# Tuning a nanobody against a Pseudomonas AraC effector-binding domain-containing protein

The target is an AraC effector-binding domain-containing protein from Pseudomonas: MGLSGRDASIYKETTMPLSITELPAFTVMGLEYTGDGQGGSIAQLWHDVTHRLAELQLPSAPQQWFGLTLGPPPGALRYLAGIKVDENTPVPEGMLRYTVPAQKYLQFTHIGTTDTLPDTYEYLYARVLPERGLEPKKAVSFERYDEHFKGPDNPASEVNLYIPIY

The starting nanobody, numbered sequentially rather than by an antibody scheme: QVQLVESGGGLVQVGGSLRLSCVVSGSIPEYYVIGWYRQAPGKRREMVADILNDIFIFYAGSVKGRFTISRDNAKKTSYLQMNNVKPEDTGVYYCRLVQRNDYWGQGTQVTVSS

The predicted pose of the binder on its target:
Amino acid sequence: MGLSGRDASIYKETTMPLSITELPAFTVMGLEYTGDGQGGSIAQLWHDVTHRLAELQLPSAPQQWFGLTLGPPPGALRYLAGIKVDENTPVPEGMLRYTVPAQKYLQFTHIGTTDTLPDTYEYLYARVLPERGLEPKKAVSFERYDEHFKGPDNPASEVNLYIPIY
Amino acid sequence: QVQLVESGGGLVQVGGSLRLSCVVSGSIPEYYVIGWYRQAPGKRREMVADILNDIFIFYAGSVKGRFTISRDNAKKTSYLQMNNVKPEDTGVYYCRLVQRNDYWGQGTQVTVSS
């Protein structure tokens, strides 16, 4: 159930270093979800995109995967799950391509199951950003998954979170 | 020519364990999804677990915490470890390889007895 009954001290002891980073623009190709994010819909999107990309017979296995939050709650959630591609990569039928602009981020590594991600975001927005004097930007945020992600239900899984900041 | 051969099925008591294997032969791309599906008599074939290059692993809700999918990339083999089996796990288990075409194995019977 997330952080109920916990304090911020557990994040200080278990977290990877926080960092401030600037990234150039990059492009993600994948599948988009729009809705309320309920009922396992994001997990289903990830299942669908991994199957769809396998059907394309990619020349090499992707080493990183990206989840872009294009329109966060309280409105409709727009979320794109996919892989990094060149900006001119042809888009297969039923998929889309999105270019994230060059911007500055707070990078934080979440350690835990994906159902605890909302608690980590609450901690970042309520404690980390204010305590460091950082102002979040209303722009695309994203998750980056690499070989340290061990599945959505593994408490040792790492998810790299990128919050755009001024 | 891609072929998938399942093995390891059989009779297992409720609460017991069984390990299924799926060997893929033939030329396949580096990126692929391999998974396990099952079909009980009179029911639709359903997804049990999928694994993508050890990065993304998906389980049906009914098997989470009891089944573990893994793969050996060098042997092009997927494993399904079935623990704490229940009567509803009875069925024919199929290995599936997802690429341009879907490839399915012949299936292996798992029967859970009391």

All structures and outcomes here are computed, not measured by experiment.

## Trial 1: Phe58 and Val98

Incorporating glutamine in place of the binder's Phe58 and tryptophan in place of its Val98 is predicted to reduce affinity sharply. Phe58 originally rests against target Trp46, His47 and Thr50, and Val98 against target His51 and Ala54. The variant has no reliable bound structure, and either substitution could be responsible.

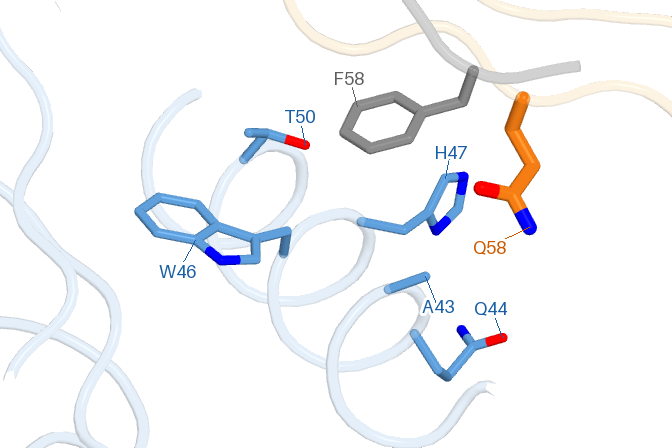
Glutamine (orange) in place of binder Phe58 (gray), with target Trp46, His47 and Thr50 (blue). These views use one predicted model apiece and draw its polar contacts as dashes; only those that persist from model to model count as bonds in the text.

## Trial 2: Leu52

The computed verdict on valine in place of binder Leu52 is greatly improved binding. Leucine touches target Thr50 and Trp65, while the shorter valine reaches only Thr50, so the contacts do not explain the gain. Val52 is carried forward.

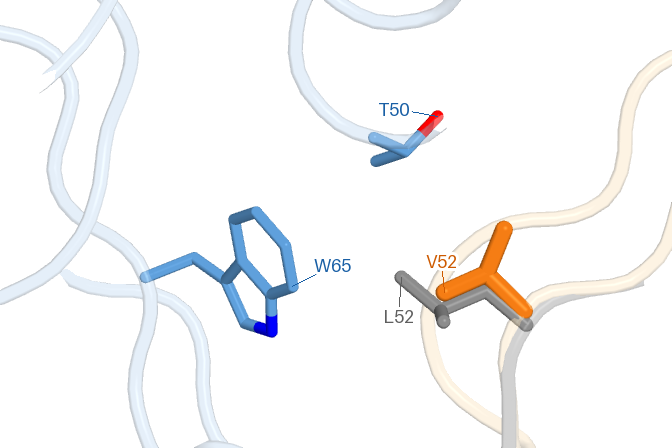
Valine in place of binder Leu52, with target Thr50 and Trp65.

## Trial 3: Asp50 and Gln99

Tyrosine in place of Asp50 and leucine in place of Gln99, added to the best design so far, seem very unfavorable to predicted binding. Asp50 hydrogen-bonds to target His47 and His51, and Gln99 to target Gln57. The variant finds no convincing fit, perhaps because these polar pairings are disrupted.

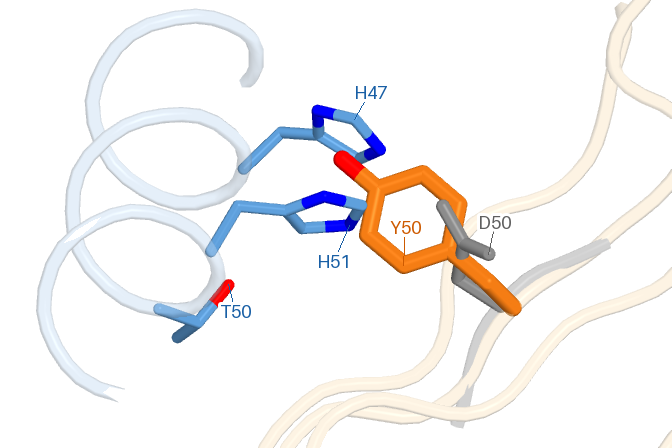
Tyrosine in place of binder Asp50, overlaid on the earlier pose, with target His47 and His51.

## Trial 4: Ile55 and Phe58

If the binder takes phenylalanine in place of Ile55 and glycine in place of Phe58, binding is expected to be poorer. Phe55 meets target Trp65 as isoleucine does, but glycine has no side chain to lay against target Trp46 and His47. That gap may matter, though the two effects cannot be separated.

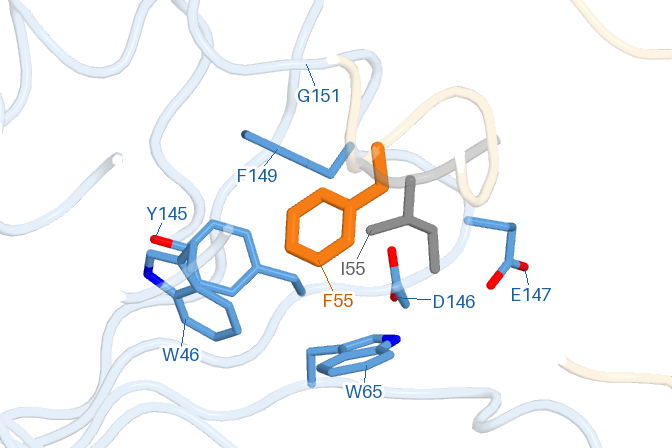
Phenylalanine in place of binder Ile55, with target Trp65, Tyr145 and Phe149.

## Trial 5: Pro29 and Ile55

Incorporating serine in place of binder Pro29 and phenylalanine in place of Ile55 lowers predicted affinity. Serine gives up proline's faint contact with target Leu58, and position 55 shifts from target Trp65 to Asp146 and Glu147. Binder Gln99 also loses its hydrogen bond to target Gln57. Acidic neighbors may suit a phenyl ring poorly, or losing proline may loosen its loop.

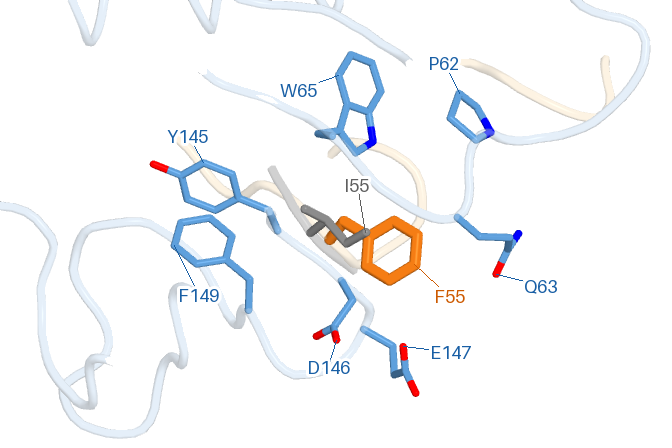
Phenylalanine in place of binder Ile55, with target Trp65, Asp146 and Glu147.

## Trial 6: Asp54 and Phe58

The verdict on glycine in place of binder Asp54 and leucine in place of Phe58 is much weaker modelled binding. Position 54 only grazes the target either way. Leu58 keeps contact with target His47 but not Trp46, and the salt bridge from binder Lys64 to target Asp153 disappears. Both losses could contribute.

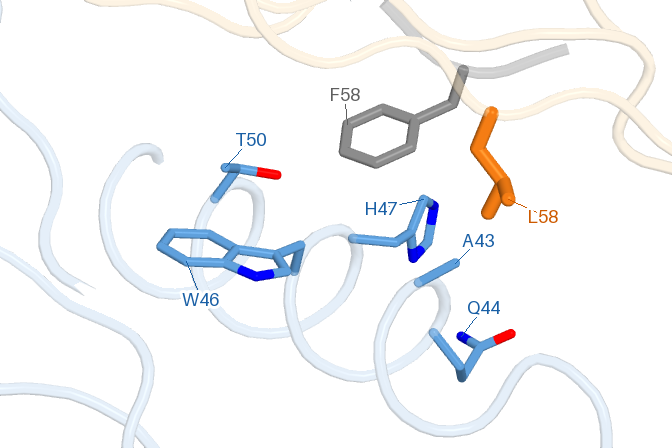
Leucine in place of binder Phe58, with target Trp46 and His47.

## Trial 7: Tyr31

It seems that leucine in place of Tyr31, in the best design so far, is unfavorable to predicted binding. Leucine occupies the same largely hydrophobic target patch, including Leu53, Leu58 and Trp65. It cannot make tyrosine's hydrogen bond to the backbone of target Thr50, however, which suggests that filling this patch is only part of the job.

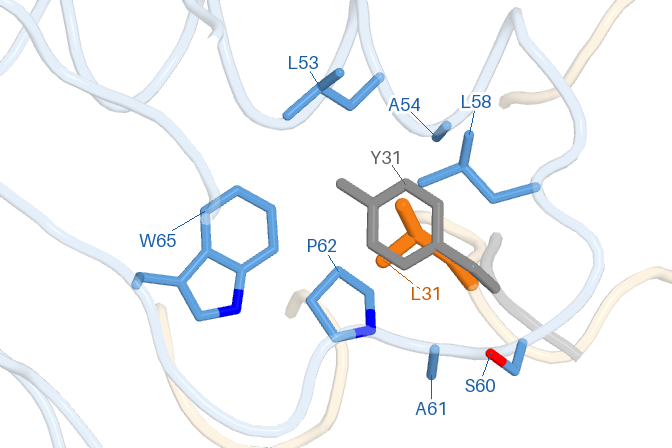
Leucine in place of binder Tyr31, with target Leu53, Leu58 and Trp65.

## Trial 8: Phe56 and Arg100

If aspartate goes in place of binder Phe56 and phenylalanine in place of Arg100, predicted binding is far poorer. Phe56 nestles among target Trp46, Thr50, Trp65 and Phe149, whereas Arg100 only skims the surface near target Gln57. No dependable complex emerges. Burying a charge among aromatic rings is a plausible cause, but aspartate is not tested alone.

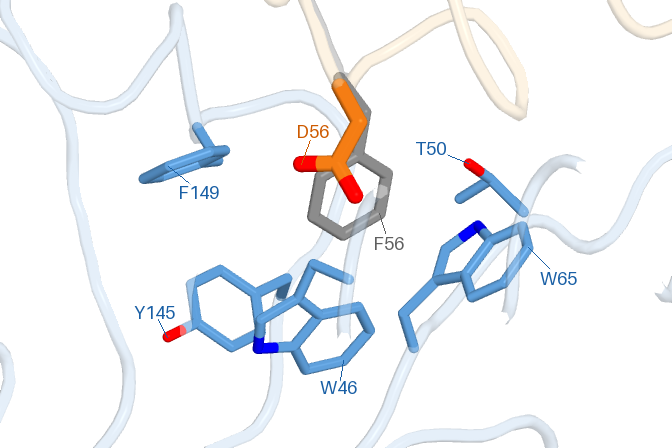
Aspartate in place of binder Phe56, overlaid on the earlier pose, with target Trp46, Trp65 and Phe149.

## Trial 9: Asp54

Incorporating glycine in place of binder Asp54 leaves predicted affinity about the same. Both residues merely brush target Phe149, and Asp54 stays. Because glycine is tolerated alone, the large drop in trial 6 probably comes from leucine at binder position 58, or from the combination.

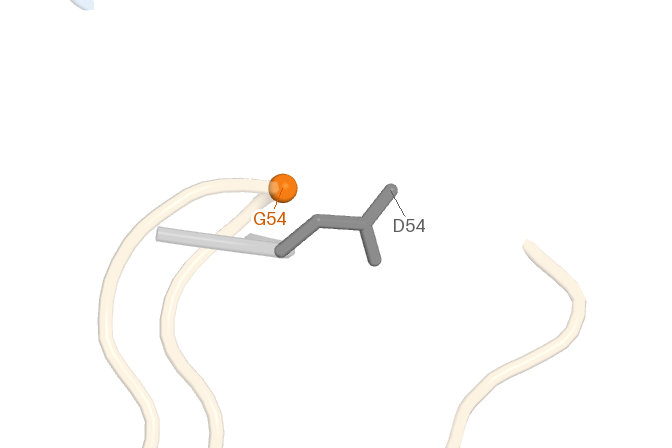
Glycine in place of binder Asp54, with no target residue near enough to draw.

## Trial 10: Pro29

The computed verdict on lysine in place of binder Pro29 is reduced binding. A glancing contact moves from target Leu58 to Gln57. Binder Glu30 parts from target Ala61, and binder Val33 and Val98 from target Ala54. Proline's rigid backbone may help position this loop, which would also fit trial 5.

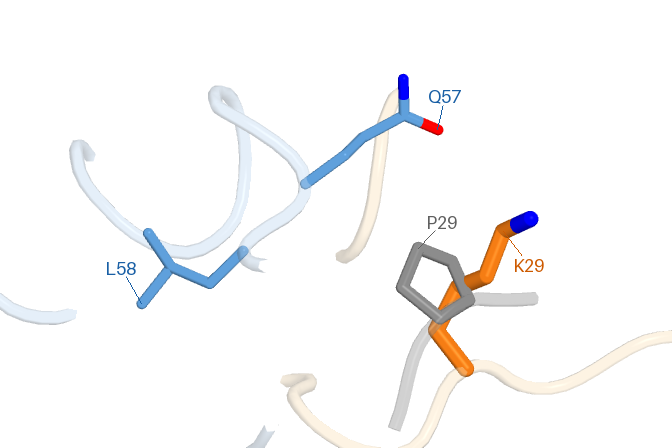
Lysine in place of binder Pro29, with target Gln57 and Leu58.

## Trial 11: Phe56

Valine in place of Phe56, set into the best design so far, appears unfavorable to modelled binding. The ring's contacts with target Trp46, Thr50, Trp65 and Phe149 give way to a light touch on Gly151 and Pro152. Binder Phe58 also loses target Trp46. Valine is hydrophobic, but probably too small to span this aromatic cluster.

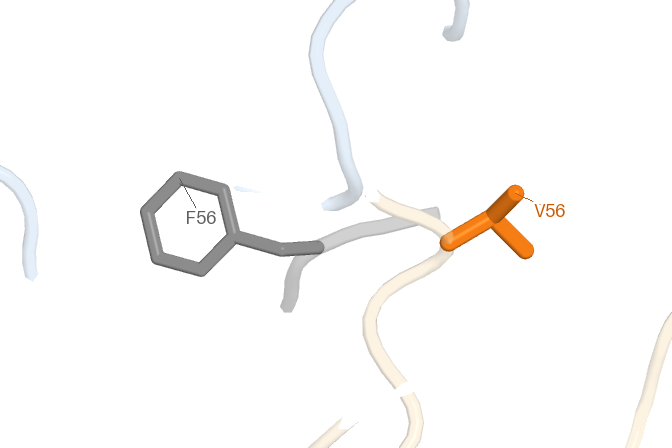
Valine in place of binder Phe56, with the old binder overlaid on the new pose and no target residue near enough to draw.

## Trial 12: Phe58

If arginine is put in place of binder Phe58, binding is expected to be much poorer. Phenylalanine lies against target Trp46 and His47, while the variant cannot be placed with confidence. A flexible, charged chain is presumably a poor stand-in for a flat ring here.

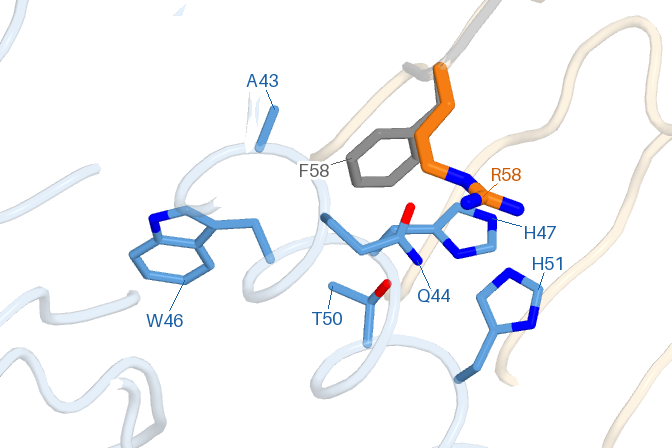
Arginine in place of binder Phe58, overlaid on the earlier pose, with target Trp46 and His47.

## Trial 13: Phe56

Incorporating tryptophan in place of binder Phe56 is predicted to boost affinity. Tryptophan keeps the contacts with target Trp46, Thr50, Trp65 and Phe149 and also reaches Tyr145. Next door, binder Ile55 gains a backbone-to-backbone hydrogen bond with target Gly151. The larger ring seems to fill the cluster better, consistent with the result for valine. Trp56 is carried forward alongside Val52.

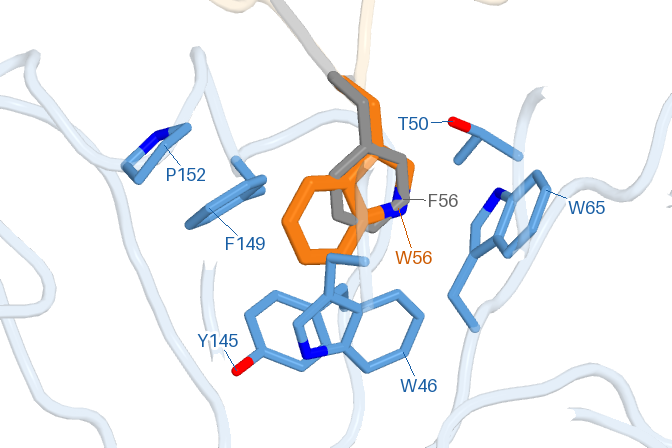
Tryptophan in place of binder Phe56, with target Trp46, Trp65, Tyr145 and Phe149.

## Trial 14: Arg100

The verdict on lysine in place of binder Arg100 is essentially unchanged predicted binding. In the best design so far, arginine both leans on target Gln57 and hydrogen-bonds to it. Lysine keeps only the packing, suggesting that this bond adds little. Arg100 stays.

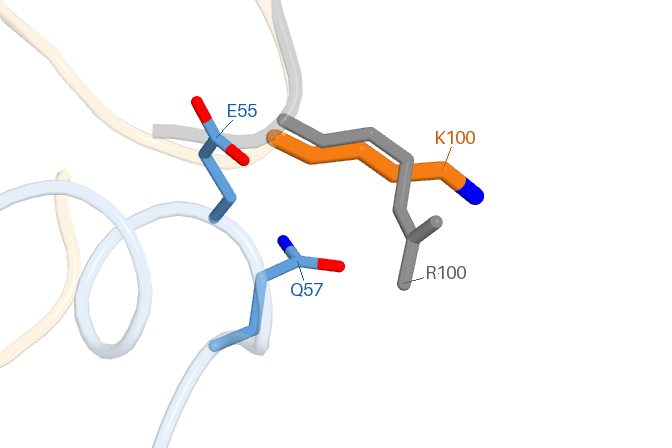
Lysine in place of binder Arg100, with target Glu55 and Gln57.

## Trial 15: Asp50

It seems that glutamine in place of Asp50, in the best design so far, is highly unfavorable to computed binding. Aspartate hydrogen-bonds to both target His47 and His51, and without it no trustworthy bound arrangement appears. Glutamine can form hydrogen bonds too, so aspartate's shorter reach or negative charge probably matters.

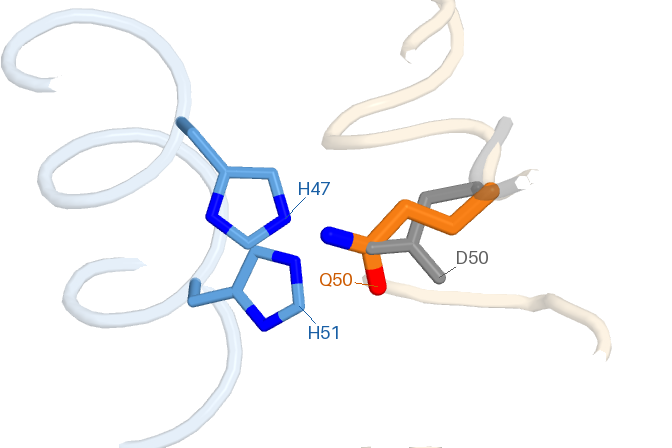
Glutamine in place of binder Asp50, overlaid on the earlier pose, with target His47 and His51.

## Trial 16: Val52 and Ile55

If the binder takes leucine in place of Val52 and methionine in place of Ile55, binding is expected to be better. Leucine, the starting residue, regains target Trp65 alongside Thr50. Methionine trades target Glu147 for Tyr145, keeping Trp65, Asp146, Phe149 and the backbone bond to Gly151.

Flexible methionine may mold well to these rings, but neither substitution is isolated here. Trial 2 favors valine, so position 52's preference may depend on its neighbors, or methionine may outweigh a cost. Both substitutions are kept.

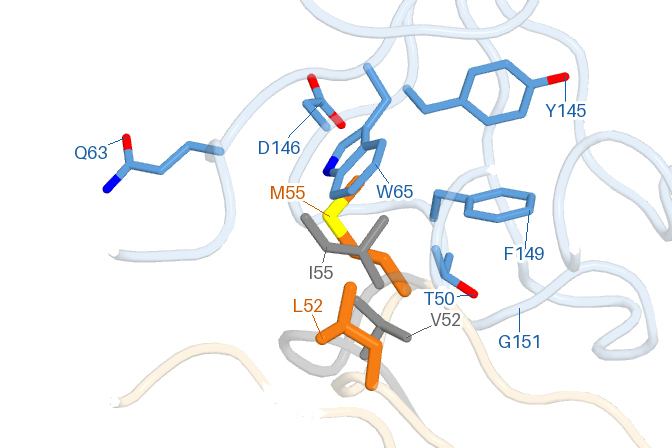
Leucine in place of binder Val52 and methionine in place of Ile55, with target Thr50, Trp65, Tyr145 and Phe149.

## What this target wants from a binder

The best design overall comes from trial 16 and is predicted to bind far better than the start, with a confidently modelled interface. Its net changes are methionine in place of Ile55 and tryptophan in place of Phe56.

Final sequence: QVQLVESGGGLVQVGGSLRLSCVVSGSIPEYYVIGWYRQAPGKRREMVADILNDMWIFYAGSVKGRFTISRDNAKKTSYLQMNNVKPEDTGVYYCRLVQRNDYWGQGTQVTVSS

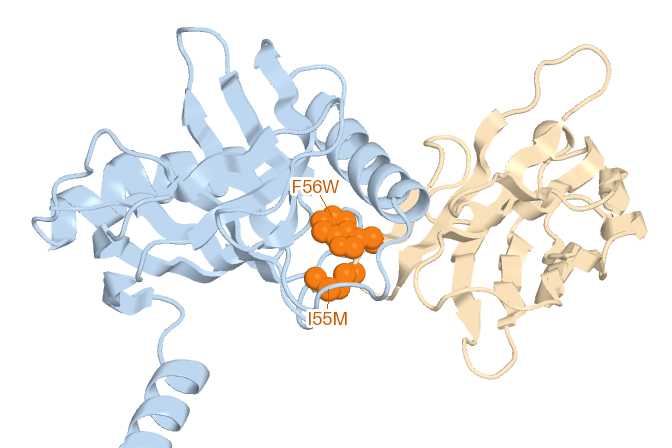
The final complex, with the target pale blue, the binder pale orange and the changed side chains, Met55 and Trp56, as orange spheres.

The predictions favor a large aromatic side chain at binder position 56, with tryptophan the best tried, set among target Trp46, Trp65, Tyr145 and Phe149. Beside it, they favor the aliphatic pair Leu52 and Met55.

Three original binder residues also appear to carry the interface. Asp50 offers a short acidic group to target His47 and His51, Phe58 lays a ring against target Trp46 and His47, and Tyr31 combines hydrophobic packing with a hydrogen bond to the target's backbone. Pro29 is worth keeping too, possibly for loop shape. The binder's periphery is more forgiving, tolerating glycine at 54 and lysine at 100.

The predictions argue against replacing Asp50 or Phe58, removing Tyr31's hydrogen bond, or shrinking the side chain at 56. Aspartate at 56 and phenylalanine at 55 also look unpromising, though both appear only alongside other substitutions.